# Mutating a nanobody against inosose dehydratase

The binder covered a patch of inosose dehydratase made of loops and adjoining helices, near the target's N-terminus. The surface mixed charged side chains, exposed backbone and small nonpolar spots.

Target sequence: MARPPVALQLYSLREDCPKDFPGVLKKVAKMGYAGVEFAGYHGYAAADLRRILDDLGLKVAGTHLGIEALLGDALAKTLDFNVELGNRYLIIPGLPPDYTCSLDAWERTAGVFNRLADLLAPHGMFTGYHNHHTEFQMIAGRRPIEVFLENTGSRVCFQPDNGNAMHGGGDVVPYIERFAGRSRTVHLKEFAKANPKALIGEGDTDWPRVFKACETVGGTEWYIVEQESYPAAPLESVEICLKNLRRLGRG

Starting nanobody (VHH): EVQLQESGGGLVQAGGSLRLSCAASGRTSSNYDYGWFRQAPGKEREFVAEIGSIGGRTYYADSVKGRFTISRDNAKNTVYLQMNSLKPEDTAVYYCAAVDQGKGLKIYWGQGTQVTVSS

Predicted structure:
Amino acid sequence: MARPPVALQLYSLREDCPKDFPGVLKKVAKMGYAGVEFAGYHGYAAADLRRILDDLGLKVAGTHLGIEALLGDALAKTLDFNVELGNRYLIIPGLPPDYTCSLDAWERTAGVFNRLADLLAPHGMFTGYHNHHTEFQMIAGRRPIEVFLENTGSRVCFQPDNGNAMHGGGDVVPYIERFAGRSRTVHLKEFAKANPKALIGEGDTDWPRVFKACETVGGTEWYIVEQESYPAAPLESVEICLKNLRRLGRG
Amino acid sequence: EVQLQESGGGLVQAGGSLRLSCAASGRTSSNYDYGWFRQAPGKEREFVAEIGSIGGRTYYADSVKGRFTISRDNAKNTVYLQMNSLKPEDTAVYYCAAVDQGKGLKIYWGQGTQVTVSS
């Protein structure tokens, strides 16, 4: 079975990217990452980023953006940018409180995502939700992630982050399995109770179990490294993450 | 520059089967993802199925899972949609789409083929 290529979520390098975005992208390519997921564009136009990525042989694995970028008049600009960039995945990594404050709010939020998915489909694009720890914590006896996924259709992606789920006492694997084919992109973030700076392969995560779910039923096209706490410099840390993934047979 | 031509549509009774074909010509690539969409009268175009370029991963709308199968033959530059256990609500114009991510995101559409499922 073909294994997904490995990209880097550029938020992992959020201190480096504003200083020299093309230089950071060059270093990421030299490490051997196949692609990147954006977290902002640091003042660069889509055409310029496209040219830089093409020159470096990097593909686009997605972008994290706020939901406001997909609403109202902003949607057309977001579509144009991402068409030029060559991106299919428009992932929301967090929502304002009025979207998330109750189970009823989560059901209405699911409706918003369903409508966005319908609008994006003719453009070959997807929206979806990236979990934090809070989506695995109970509201009125239910986990918000469960309510969200139950109430959204197959074109609303779930971008699981098991490191975030474990921090919240949860586990993404049952949801990847139950909502098969919806985890087209997946965050790889380590969790270690004893070491919050642990790199991929160095903590408590059962990586073979996560990979099996993604590769058998998840529909996963991209693994995406995200590291937010660092035992060394951020650039060194994400390079070690890729080396550790290669030792696990991915990358 | 890729051109997509659908065929195989027609009238069929509920419970029946049809096989749609989408022939790709011009500048084709094994690296394109291919998909099927459909549009019923008075409704928006909706996703039906997708087949990926590498690994052959397939994706389906919930409404067609278990009844429809997408496949591709790269040697013939052709994508297929096998539609079994057809229902009147499957009545629509079916469109083939090719997704190219190599030079920006580009979607190529066919002209569509009518599928009509009688009760």

Residues are numbered sequentially along each chain, not by an antibody scheme. All structures here were modelled, and every effect on binding was predicted from them rather than measured.

At the start, binder D33 and E50 formed salt bridges with target R88, and E50 also paired with target R184. CDR2 lay against the target's G219–E221 loop, CDR3 ran from target V83 to H123, and framework aromatics rested on target A121, P122 and R155. Each mutant was compared with its parent, the best design up to that point. Mutations always refer to the binder.

## The G219–E221 loop and R88

The Y59N/K103N change was predicted to hurt binding severely. In the parent, CDR2 residue Y59 packed against target R184 and G219 and hydrogen-bonded to E221 and the G219 backbone, while K103 in CDR3 only grazed target R50. The mutant could not be placed reliably. Asparagine lacks tyrosine's ring and reach, making Y59N the likelier cause, though it was not tested alone.

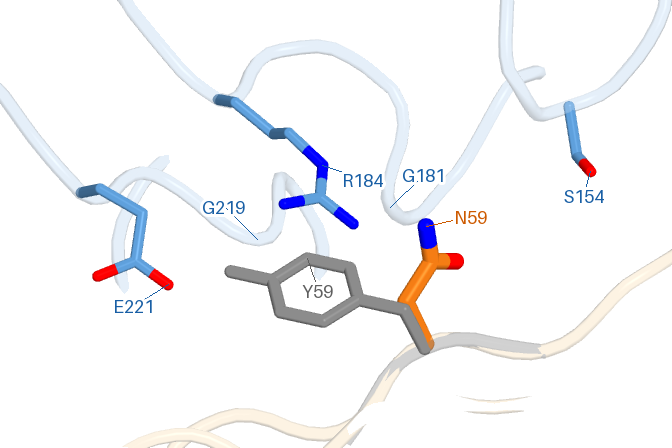
Y59N, overlaid on the parent's pose near target R184, G219 and E221, with the old side chain gray, the new one orange and target residues blue. Only one of the repeated predictions is pictured each time, with dashes for its possible hydrogen bonds; only those that persist from model to model count as bonds in the text.

The V99I mutant's predicted affinity appeared higher than the parent's. This CDR3 position packed against target R88 before and after, and binder D62 gained a hydrogen bond to the target's S154 backbone. Isoleucine's extra carbon may have covered the nonpolar stem of the arginine better. V99I was carried forward.

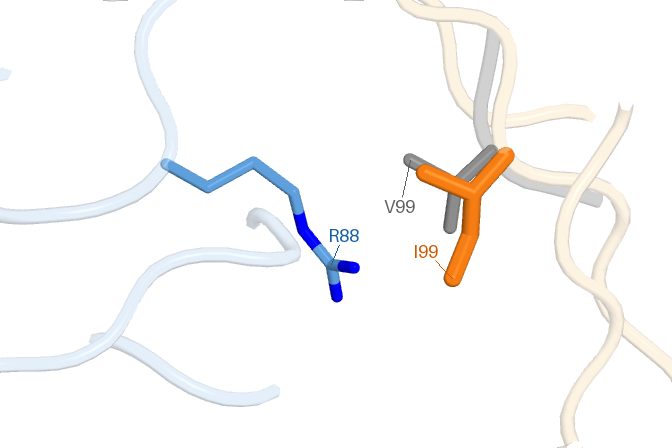
V99I beside target R88.

Following R57M/I99R, the binder was expected to hold the target far less tightly. R57 in CDR2 had hydrogen-bonded to the backbone of target A2 and T220 and formed a salt bridge with E221, which methionine cannot do. I99R put a positive charge where isoleucine had touched the positive target R88. Either could explain why no dependable pose emerged, and the parent was kept.

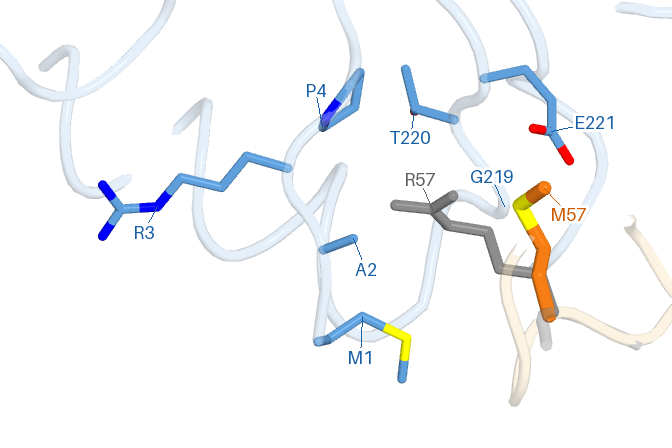
R57M, overlaid on the parent's pose near target A2, T220 and E221.

Were the binder to take on Y59H/K103S, the model indicated, the result would be a large loss of binding. H59 still touched target R184 and G219 and hydrogen-bonded to E221, but it no longer packed on E221, and its backbone partner shifted from G219 to G181. S103 made a hydrogen bond through its backbone to target R50, while binder F37 lost contact with target A121. The smaller ring may have seated the binder differently.

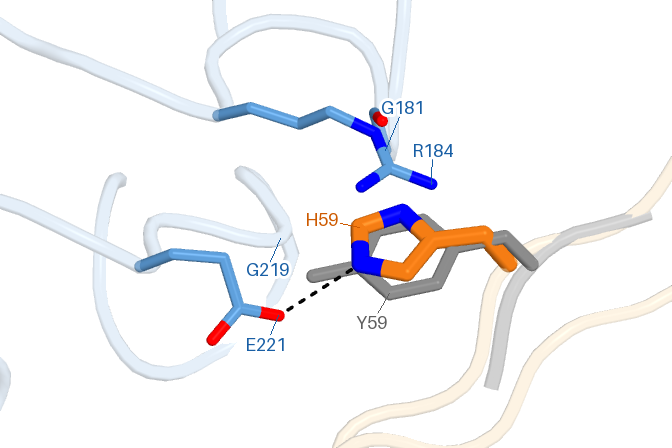
Y59H among target G181, R184, G219 and E221.

## The N-terminus, R184 and H123

As for G55S, predicted binding suffered badly. G55 in CDR2 had only brushed target M1 and A2, yet the serine mutant had no trustworthy pose. Such faint contacts did not explain the loss.

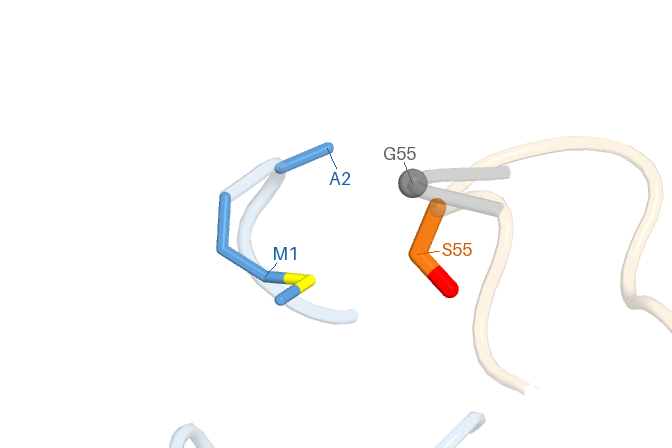
G55S, overlaid on the parent's pose beside target M1 and A2.

The E50D/I107P change was computed to hurt binding greatly. E50 in CDR2 had bridged target R88 and R184, and I107 in CDR3 had packed against target H123. The mutant's placement was uncertain. Aspartate keeps the charge but may have been too short to reach both arginines, and proline may have distorted CDR3.

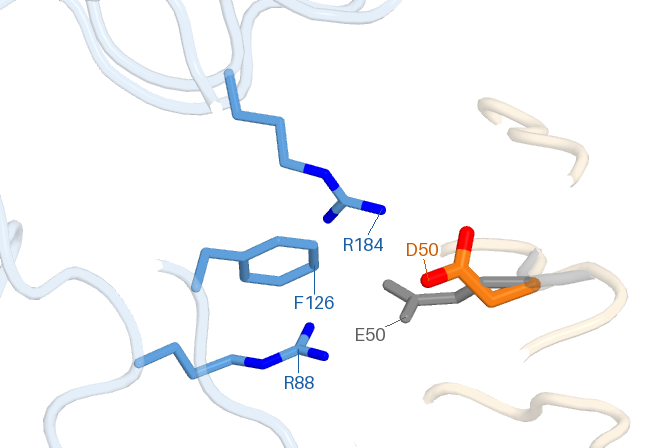
E50D, overlaid on the parent's pose near target R88, F126 and R184.

The I54G/G102S mutant's modelled affinity seemed far below the parent's. I54 in CDR2 had skimmed target A2, and glycine made no lasting contact. Position 102 in CDR3 barely reached target D54 with either residue. These contacts said little about the drop, although a new glycine might have loosened CDR2.

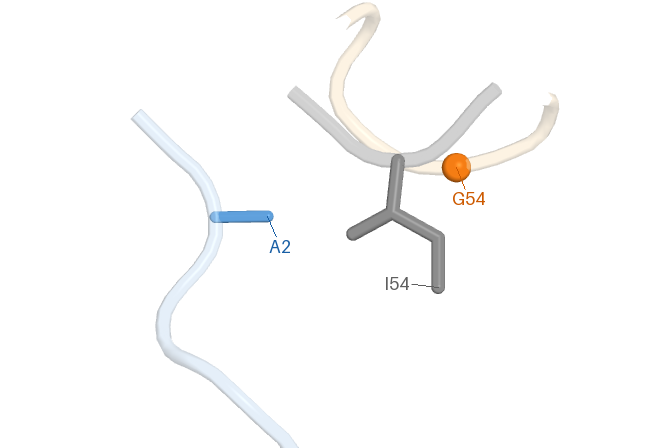
I54G beside target A2.

Following G102S/I107V, the binder was predicted to hold the target much more tightly. V107 packed against target H123 as isoleucine had, the light touch at position 102 moved from target D54 to R50, and binder D62 lost its bond to target S154. The contacts did not account for the gain. Since G102S also occurred in the previous mutant, its partner mutation evidently mattered, but neither was isolated. Both mutations entered the parent.

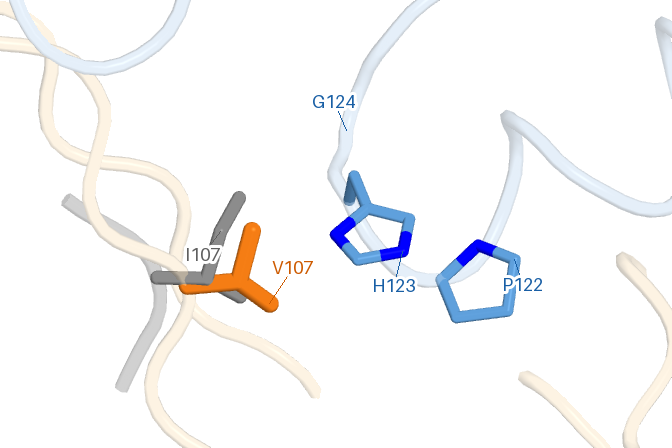
I107V beside target P122, H123 and G124.

## The V83–R88 stretch and E221

Adopting E50D/Y59K/L105W/V107S would, by prediction, bring a large loss of binding. L105 in CDR3 had shared a backbone hydrogen bond with target V83 and packed against V83, G86, R88 and M125. Tryptophan may have been too bulky there. The other mutations shortened the acid at 50, put a positive charge near target R184, and made the contact with target H123 polar. No convincing pose was found, and no single cause could be picked out.

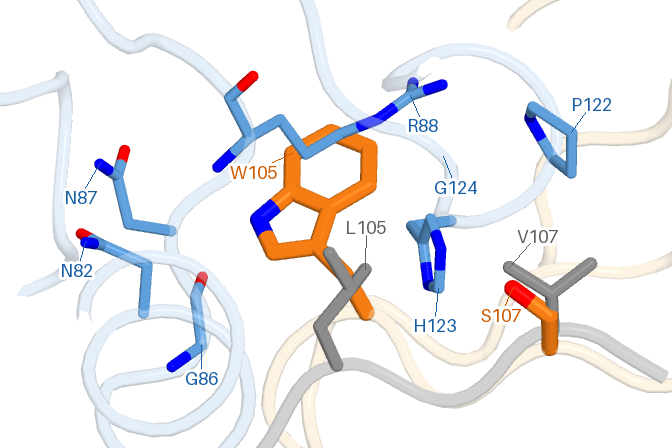
L105W and V107S, overlaid on the parent's pose near target G86, R88 and H123.

In the case of Y32W/G52T/G55V/Q101L, predicted binding improved. In CDR2, T52 hydrogen-bonded to and packed against target E221, where glycine had made no steady contact. V55 also packed on E221 and formed a backbone hydrogen bond with target A2, so position 55 could accept a side chain in this setting. Binder R57 gave up its bonds to target A2 and E221 and reached the E215 backbone instead.

In CDR3, L101 lost glutamine's hydrogen bonds to target R50 and G86 but packed against G86 and R88. Position 32 in CDR1 had no steady target contact before or after. Closer packing around E221 plausibly helped, though credit could not be divided. All four mutations were kept.

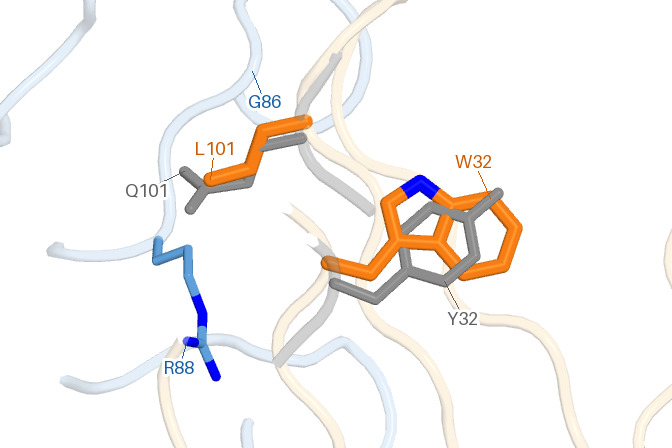
Q101L and Y32W, with target G86 and R88.

The I54Y/G56P/R57Y/L105Y change was predicted to hurt binding heavily. I54 and G56 had made only glancing contact with target A2 and M1, but R57 had hydrogen-bonded to the backbone of target E215 and T220, and L105 had sat against target V83 and M125. The mutant did not settle into a credible pose. Three added rings and a proline may have crowded the interface or reshaped CDR2.

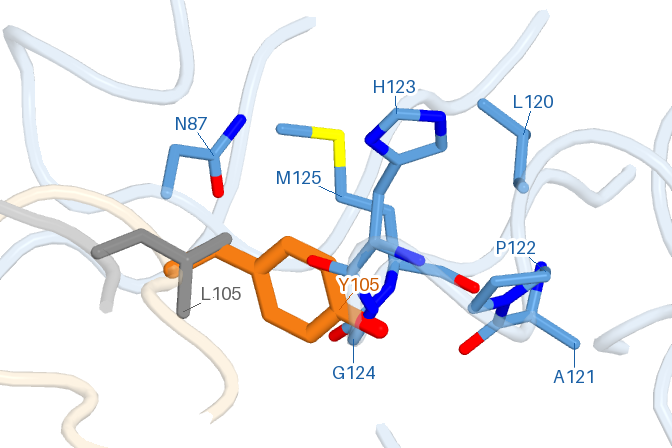
L105Y, overlaid on the parent's pose near target N87, H123 and M125.

The V55I/L105I mutant's computed affinity appeared much lower than the parent's. I55 packed against target A2 and E221 but lost the backbone hydrogen bond to A2. I105 kept its bond to target V83 and added contact with G86 and R88, while binder I99 lost R88 and L101 lost G86. Branching closer to the backbone at 105 may have displaced those neighbours, so even conservative mutations seemed able to disturb the fit.

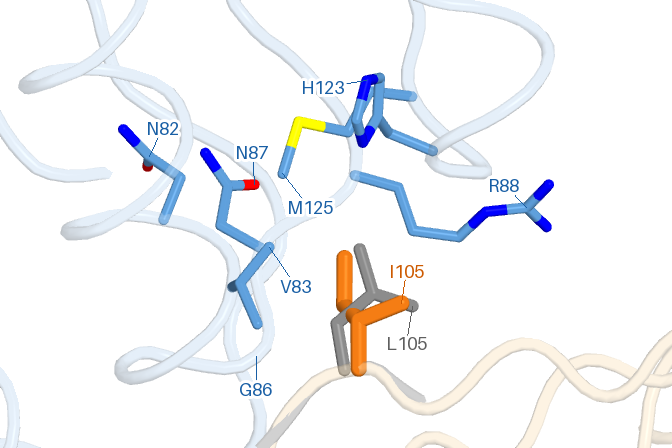
L105I among target V83, G86, R88 and M125.

## CDR2 along E215–E221

Following T52Y/V55A/R57N/G104V, the binder was expected to hold the target less tightly. Y52 still packed on target E221 but lost the hydrogen bond, A55 made no stable contact, and N57 only skimmed target G219–E221. Binder Y59 also lost packing on that loop. V104 in CDR3 gained packing against target R50 and E84, and binder E50 gained a salt bridge with target R155, but these apparently did not offset the looser CDR2. The parent stayed.

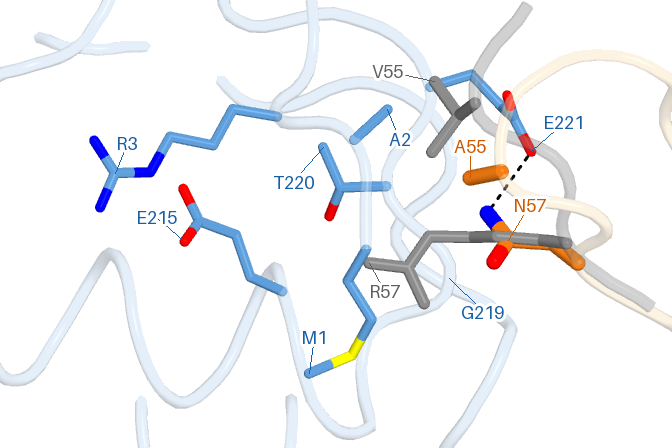
R57N and V55A near target A2, E215 and G219–E221.

With I54V/Y59N, the modelled result was a large loss of binding. V54, like isoleucine, lay at the fringe of the interface. N59 barely reached target R184 and lost all of tyrosine's contacts with target G219 and E221, while binder V55 lost its bond to target A2. This again suggested that position 59 needed a long aromatic side chain.

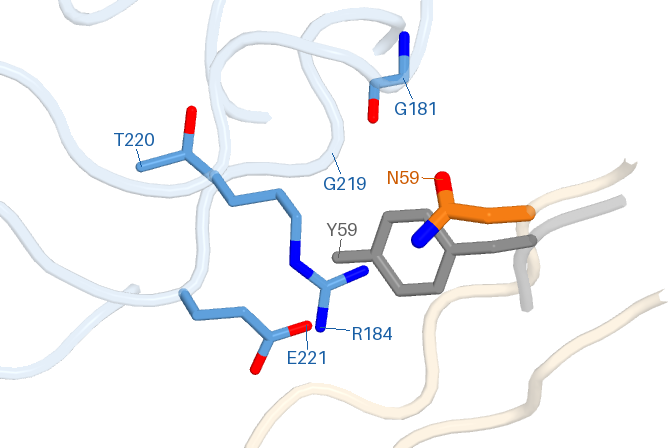
Y59N near target R184, G219 and E221.

## The whole interface

The best design carried Y32W/G52T/G55V/V99I/Q101L/G102S/I107V. It was predicted to bind far better than the starting nanobody, with a confidently modelled interface.

Final sequence: EVQLQESGGGLVQAGGSLRLSCAASGRTSSNWDYGWFRQAPGKEREFVAEITSIVGRTYYADSVKGRFTISRDNAKNTVYLQMNSLKPEDTAVYYCAAIDLSKGLKVYWGQGTQVTVSS

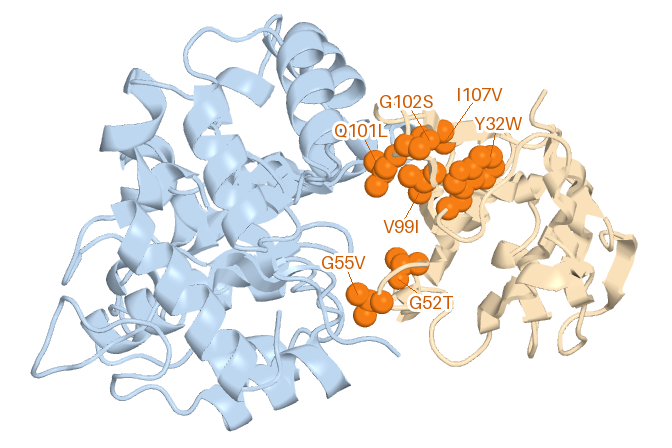
The final complex, with the target pale blue, the binder pale orange and side chains that differ from the start as orange spheres.

The predictions favored acidic residues facing the target's arginines: binder D33 and E50 at R88, E50 at R184, and E44 at R115. Around target E215–E221, they favored a small hydroxyl at binder 52, valine at 55, arginine at 57 and tyrosine at 59, combining packing with hydrogen bonds.

In CDR3 they favored medium-sized aliphatic residues: I99 and L101 against target R88, L105 against V83 and M125, and V107 against H123, accompanied by S102. Framework F37, F47 and W109, never mutated, covered target A121, R155 and P122.

Every mutant that shortened E50 or replaced R57, Y59 or L105 was predicted to bind worse, as were those with arginine at 99, proline or serine at 107, or any change at 54. These were all tested in combinations, so they are cautions rather than isolated effects. Only V99I and G55S were tested alone, and the predictions favored the first and strongly disfavored the second.